# Nanobody substitutions at a hydrophobic surface with acidic edges

A site that sets exposed hydrophobic side chains beside carboxylates poses a double problem: a binder has to cover the nonpolar surface while leaving the charges either solvated or paired. The target here, the molybdopterin synthase sulfur carrier subunit from Acinetobacter, presented such a site to a nanobody. All structures and binding outcomes were computational estimates, and none was measured.

Target sequence: MSAVQVTIEGYGAIQRQLPSKLILDYPSEVLVSDVLAKIVNQYPEVQKALDRCACAIGEDIIARQTILKTDCTLVLLSPVAGG

Starting nanobody: AVQLQASGGGFVQPGGSLRLSCAASGFIDSRDYIGWFRQAPGKEREFVSAIKWSGGKTYYADSVKGRFTISRDNSKNTVYLQMNSLRAEDTATYYCARFNLRRIRSGSGDDAYFVWGQGTQVTVSS

Computed backbone of the complex, before any changes:
Amino acid sequence: MSAVQVTIEGYGAIQRQLPSKLILDYPSEVLVSDVLAKIVNQYPEVQKALDRCACAIGEDIIARQTILKTDCTLVLLSPVAGG
Amino acid sequence: AVQLQASGGGFVQPGGSLRLSCAASGFIDSRDYIGWFRQAPGKEREFVSAIKWSGGKTYYADSVKGRFTISRDNSKNTVYLQMNSLRAEDTATYYCARFNLRRIRSGSGDDAYFVWGQGTQVTVSS
């Protein structure tokens, strides 16, 4: 029913492959996996990094089957090697 | 500074099991995660599993869910990764890491938000 705005924040390797401001709007609730698929559709080069990242909202890591029901920031953690 | 020591890697046949250990020296904040990432040759590190220090909530990448179990022993400041039903695609160097999502989001940097241990090699081959 309610629209959902998802703000994307990338950290690590994926940060360099995404625009600094990426906001996706949906007319209703949306699966995290569908958000990721839309990102890949717009930026195909990030596919590998997205496949390897952890997804988080706030201070919690979340599953890709999570349904986003309200406006949120989806954090993508794609750590680079320590060196 | 906190140091992490990963151990328990080895050579195993497909379908076999291994248990990795990540021993932390120093203070671990209740809001920290300790987790496992892996890196195959020529590829970037990928998330495997994590446990939140307070409360012990666990998280798994889809590729390992149902086969791997992460756990902790607070008395030894140690996190374990029990890896069952191993497959050739699980072959990688496994790294444990300490990280805090609030620090990552509030900071300015890249790798500085993760404290990495040395890797331990897992090889699954017939």
């Amino acid at each position: 029913m309610s629209a959902v705005q998802v703000t994307i924040e990338g950290y690590g390797a994926i940060q360099r492959q995404l625009p600094s401001k990426l906001i996706l709007d949906y007319p209703s609730e949306v699966l995290v996996s569908d958000v990721l698929a839309k990102i890949v559709n717009q930026y195909p080069e990030v596919q590998k990094a997205l496949d390897r990242c952890a997804c988080a909202i706030g201070e919690d890591i979340i599953a890709r089957q999570t349904i986003l029901k309200t406006d949120c920031t989806l954090v993508l953690l794609s750590p680079v090697a320590g060196g | 500074a906190v140091q992490l020591q990963a151990s328990g890697g080895g050579f195993v046949q497909p379908g076999g099991s291994l248990r990795l250990s990540c021993a932390a020296s120093g203070f671990i904040d209740s809001r920290d995660y300790i987790g496992w990432f892996r890196q195959a040759p020529g590829k970037e590190r990928e998330f495997v599993s994590a446990i939140k220090w307070s409360g012990g909530k666990t998280y798994y990448a889809d590729s390992v869910k149902g086969r791997f179990t992460i756990s902790r022993d607070n008395s030894k400041n140690t996190v374990y990764l029990q890896m069952n039903s191993l497959r050739a695609e699980d072959t990688a160097t496994y790294y444990c890491a300490r990280f805090n999502l609030r620090r990552i989001r509030s900071g300015s940097g890249d790798d500085a938000y993760f404290v990495w241990g040395q890797g331990t090699q897992v090889t699954v081959s017939s």

Residues were numbered sequentially along each chain, without an antibody numbering scheme. Each trial was built on and compared with the baseline, the best design up to that point.

## The I61 strand and the Y11/L77 patch of the target

Trial 1 combined Y33->S in CDR1 with Y59->M in CDR2. Both tyrosines had rested on target I61, and Y33 had also hydrogen-bonded to the backbone of target E59 and I61. Predicted affinity decreased. The complex could not be modelled reliably, so the loss of aromatic packing and hydrogen bonds was only a plausible cause, and neither substitution could be singled out.

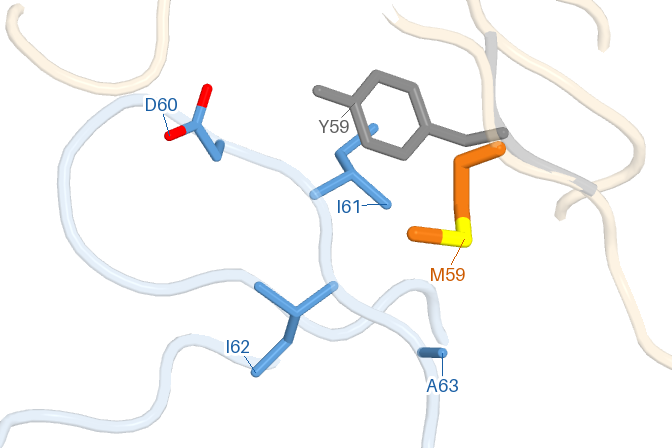
Y59->M beside target D60, I61, I62 and A63, with the old side chain in gray, the new one in orange and target residues in blue. Only one of the repeated predictions is pictured each time, with dashes for its possible hydrogen bonds; the text counts only contacts that most of the models share.

Trial 2 made I104->L in CDR3, where the isoleucine had lain against target Y11 and L77. Predicted affinity was essentially unchanged, and the substitution was not kept. Leucine touched both residues and added a hydrogen bond from its backbone to target Y11. Other CDR3 residues gained and lost packing contacts, which may have balanced out.

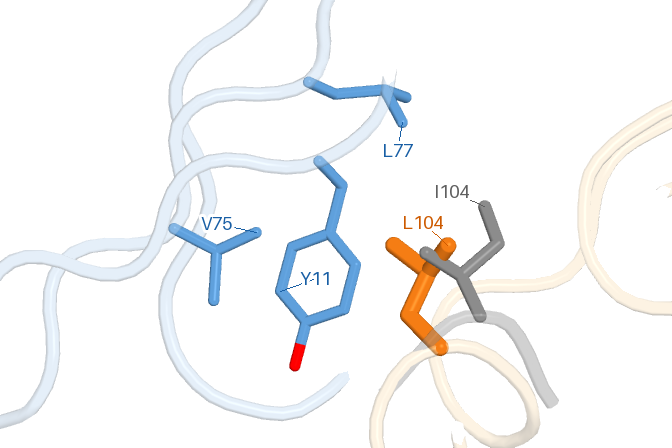
I104->L with target Y11, V75 and L77.

Trial 3 paired the same I104->L, at target Y11 and L77, with D111->I, at a CDR3 position that had no lasting target contact. Predicted binding stayed about level, so the starting design remained the baseline. L104 kept both partners, while I111 found none, suggesting that its added hydrophobic surface went unused.

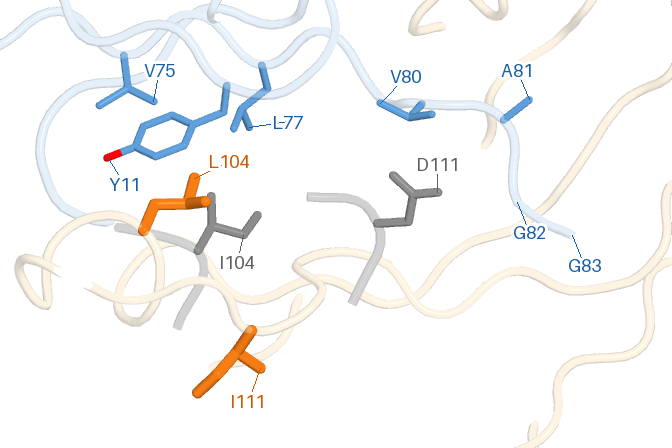
I104->L and D111->I with target Y11, V75, L77 and V80 through G83.

Trial 4 introduced Y59->D and L101->H. Y59 had covered target I61, and L101 in CDR3 had sat against target E59, D60 and L77. The pair was predicted to weaken binding greatly. No dependable bound arrangement emerged. A carboxylate near target D60 and a polar ring near target L77 could each have been costly, but their effects were not separated.

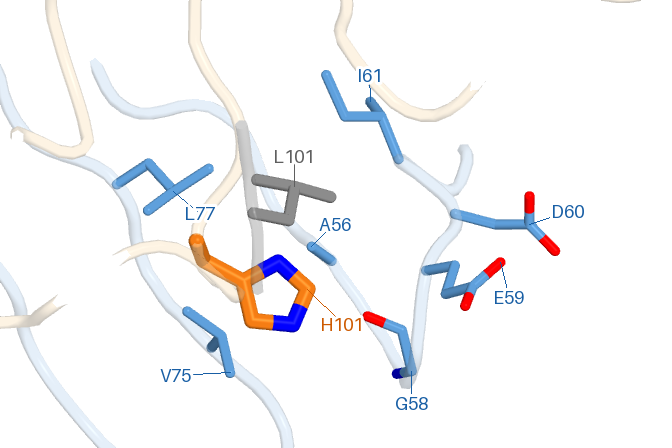
L101->H among target A56, E59, D60, I61 and L77.

Trial 5 made L101->I and R105->I. L101 had contacted target E59, D60 and L77, while R105 had formed a salt bridge with target E9 and leaned on target Y11 and V75. Predicted affinity increased, and both substitutions entered the baseline. I101 kept the leucine's partners and also reached target A56, whereas I105 retained the packing but gave up the salt bridge. A better fit at position 101 was one possible reason, though this trial alone could not assign credit.

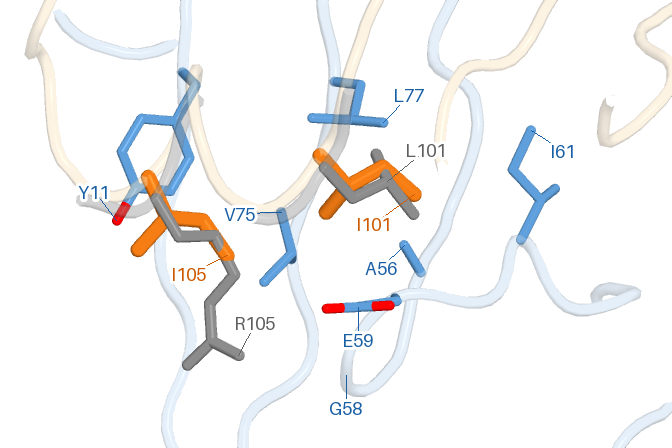
L101->I and R105->I with target Y11, A56, E59, V75 and L77.

Trial 6 combined R31->H in CDR1 with I101->H. R31 had only grazed target E59, while I101 had nestled among target A56, E59, D60 and L77. Predicted affinity decreased sharply, and the nanobody could not be placed with confidence. Histidine at 101 was shared with trial 4, making it the likelier cause, although it was never tried alone.

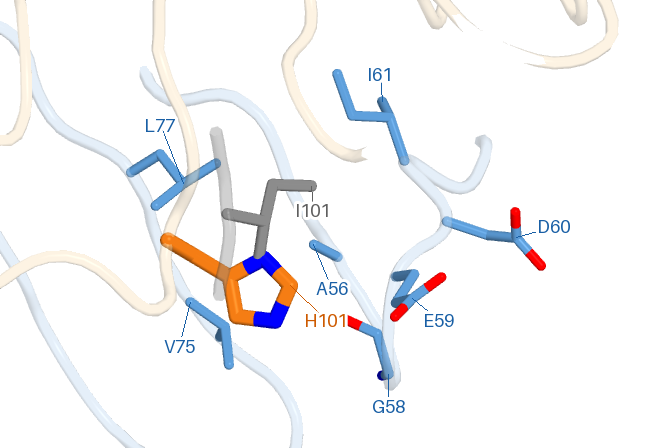
I101->H with target A56, E59, D60 and L77.

Trial 7 made Y59->L, replacing a ring that had rested on target I61. This was predicted to weaken binding. Leucine touched target I61, I62 and A63, and new hydrogen bonds appeared nearby, but binder Y33 lost its bond to the target E59 backbone and binder I101 lost target L77. The new contacts apparently did not make up for the ring and the arrangement it supported.

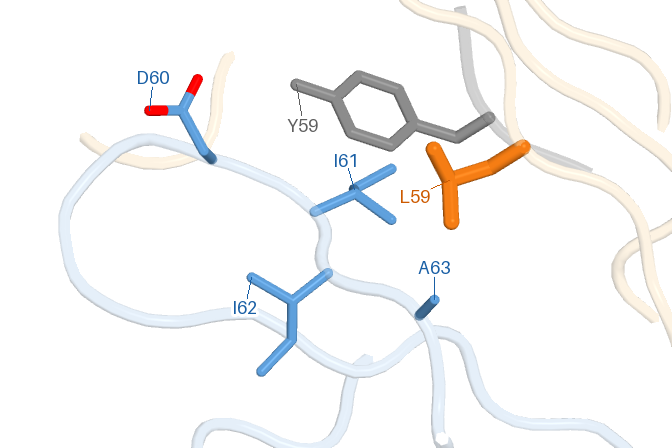
Y59->L alongside target D60, I61, I62 and A63.

## The base of CDR3 and the target's C-terminal tail

Trial 8 made F114->Y, where the phenylalanine had packed against target P79. Predicted affinity increased, and Y114 was carried forward. Tyrosine met the same proline, a common partner for aromatic rings. Its hydroxyl may have suited a partly exposed position, but the contacts did not explain the gain.

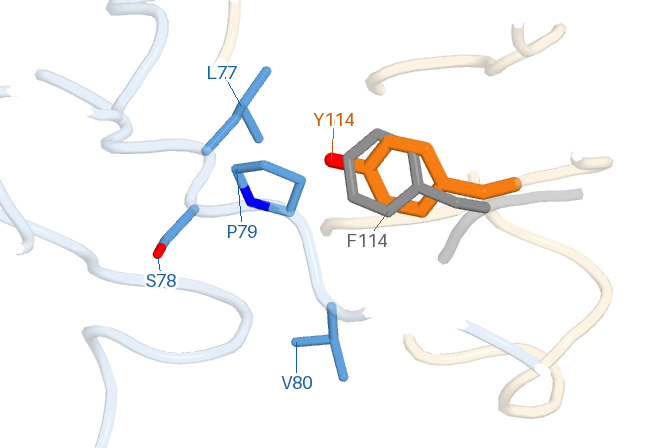
F114->Y near target L77, S78, P79 and V80.

Trial 9 made D110->G, removing a CDR3 side chain with no persistent partner on the target. Predicted affinity hardly moved, and the baseline kept D110. Glycine formed no stable contact either, consistent with a position that contributed little to the interface.

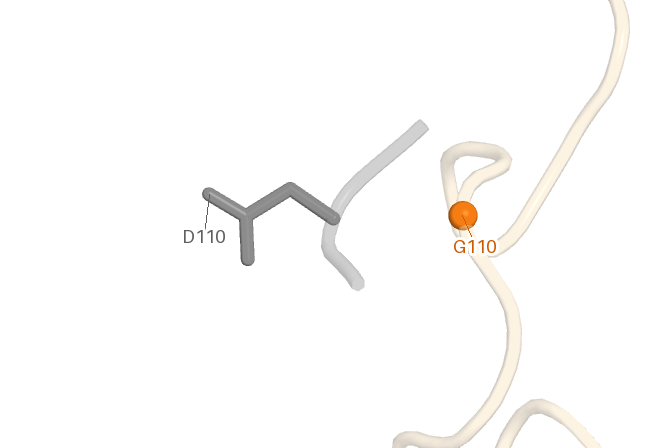
D110->G, with the old binder overlaid on the new pose and no target residue near enough to draw.

## The target's hydrophobic strands beneath CDR2 and CDR3

Trial 10 made I101->L, restoring the original residue where isoleucine had touched target A56, E59, D60 and L77. The reversal was predicted to weaken binding. Leucine exchanged target A56 for I61, and binder I104 came away from target Y11. This isolated a preference for isoleucine at 101, perhaps because branching close to the backbone seated the loop better.

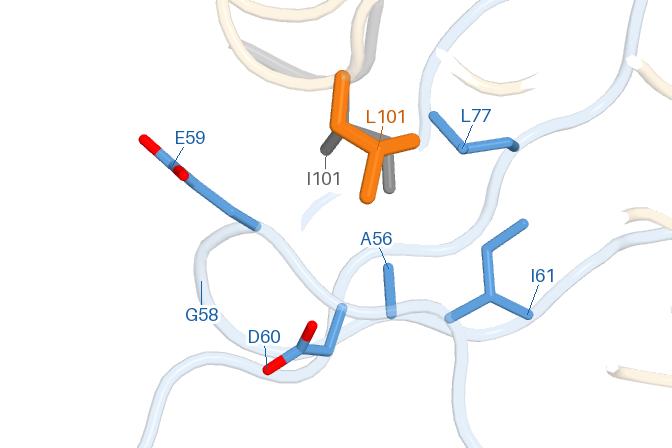
I101->L among target A56, E59, D60, I61 and L77.

Trial 11 made I104->W at the residue spanning target Y11 and L77. A large decrease in predicted affinity followed. Tryptophan kept target L77, packed against target S78 and hydrogen-bonded to its backbone, but no longer reached target Y11. Binder W116 also lost target P79, which binder R45 now touched. The indole was probably too bulky for the space that isoleucine had filled.

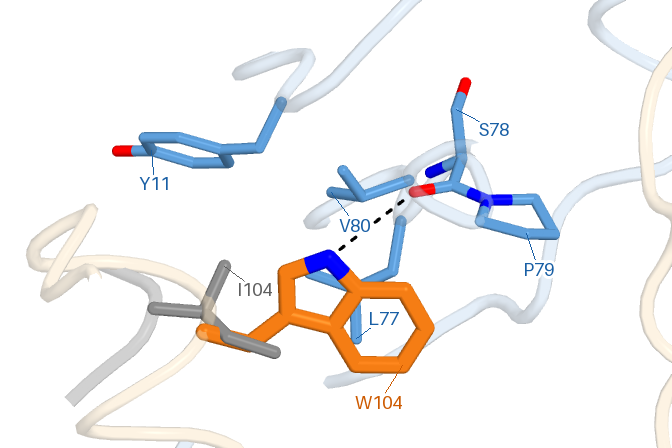
I104->W with target Y11, L77, S78, P79 and V80.

Trial 12 returned to I104->L at the same contact with target Y11 and L77, now in a baseline carrying I101, I105 and Y114. Predicted affinity decreased. Leucine touched only target L77, whereas in the neutral trials 2 and 3 it had also held target Y11. Its tolerance therefore seemed to depend on whether the surrounding loop let it reach that ring.

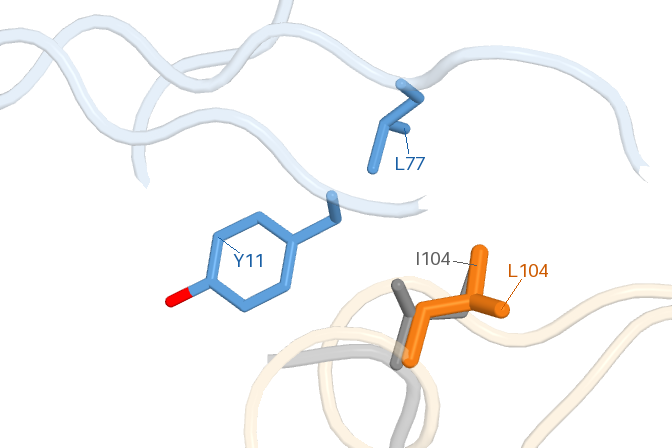
I104->L beside target Y11 and L77.

Trial 13 made A50->W in CDR2, where alanine had just brushed target I61. This was predicted to weaken binding severely. Tryptophan contacted target A54 and I61, but binder F47 lost its backbone hydrogen bond with target R52, and binder R45 lost target A81. The large ring probably wedged the framework away from the target.

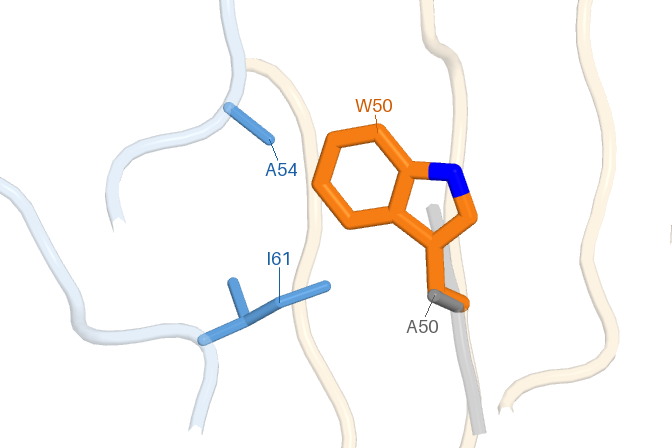
A50->W with target A54 and I61.

Trial 14 made I104->R, placing a charge where isoleucine had covered target Y11 and L77. Predicted affinity decreased steeply. Arginine found no lasting partner and the nanobody shifted: binder R102 engaged target E9 and Y11, while binder F47 lost target R52 and A54. The patch apparently offered too little compensation for burying a charge at position 104.

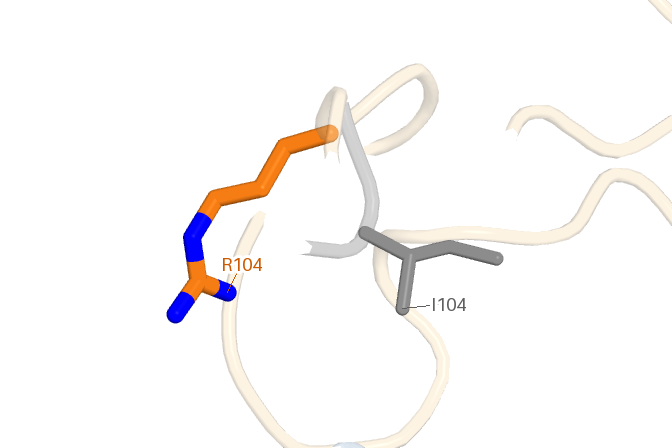
I104->R, with the old binder superposed on the new pose and no target residue close enough to show.

Trial 15 made I105->R, restoring arginine where isoleucine had packed against target Y11 and V75. The substitution was predicted to strengthen binding and joined the baseline. Arginine kept both contacts and recovered the salt bridge with target E9, probably supplying packing from its aliphatic stem and charge pairing from its tip. This suggested that trial 5 had gained despite R105->I. Binder I101 lost target A56 here, so that contact appeared dispensable.

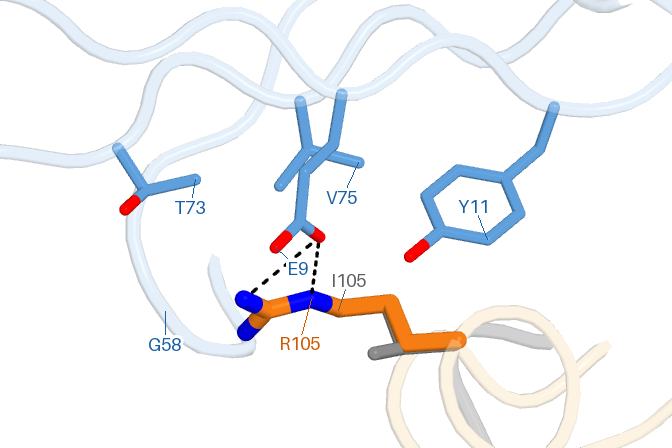
I105->R with target E9, Y11, G58, T73 and V75.

Trial 16 made I101->T, at the side chain lying against target E59, D60 and L77. Predicted affinity decreased greatly, and I101 was retained. There was no trustworthy model of the new contacts. Threonine shares isoleucine's branching but is smaller and more polar, so branching alone seemed insufficient without hydrophobic bulk.

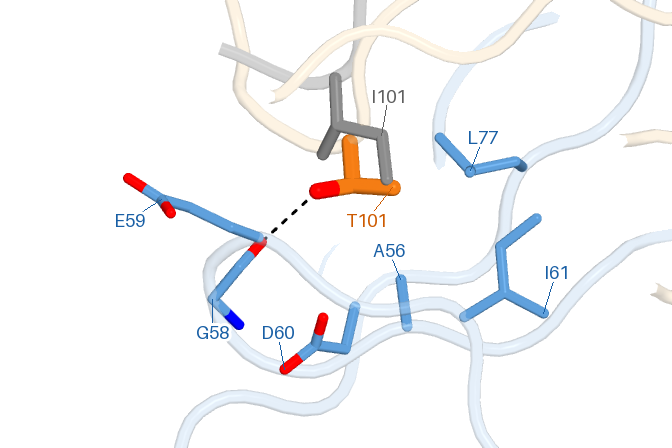
I101->T among target A56, E59, D60, I61 and L77.

## The whole interface

The best design came from trial 15 and differed from the start only by L101->I and F114->Y. Its predicted affinity was much higher than that of the starting nanobody, although the interface was modelled with only moderate confidence.

Best design: AVQLQASGGGFVQPGGSLRLSCAASGFIDSRDYIGWFRQAPGKEREFVSAIKWSGGKTYYADSVKGRFTISRDNSKNTVYLQMNSLRAEDTATYYCARFNIRRIRSGSGDDAYYVWGQGTQVTVSS

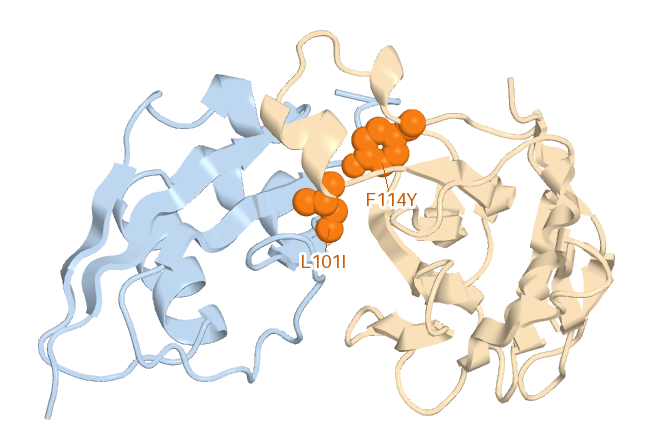
The whole final complex, with the target in pale blue, the binder in pale orange and binder I101 and Y114 as orange spheres.

The predictions favored medium-sized aliphatic side chains on the target's hydrophobic strands: isoleucine at binder 101 against target E59, D60 and L77, and isoleucine at binder 104 across target Y11 and L77. At binder 105 they favored arginine, which could both pack and pair with target E9. Tyrosine was preferred to phenylalanine at binder 114 for unclear reasons, and its contact with target P79 was not evident in the final model.

Around target I61, the favored design kept binder Y33 and Y59, with a small residue at binder 50. It also retained the salt bridge from binder K52 to target D60, the backbone bond from binder F47 to target R52, and the packing of binder F37 and W116 on target P79, though these positions were never varied. The predictions argued against polar residues at binder 101, bulk at 50 or 104, positive charge at 104, and substitutions that gained new contacts by displacing those with target Y11 or R52.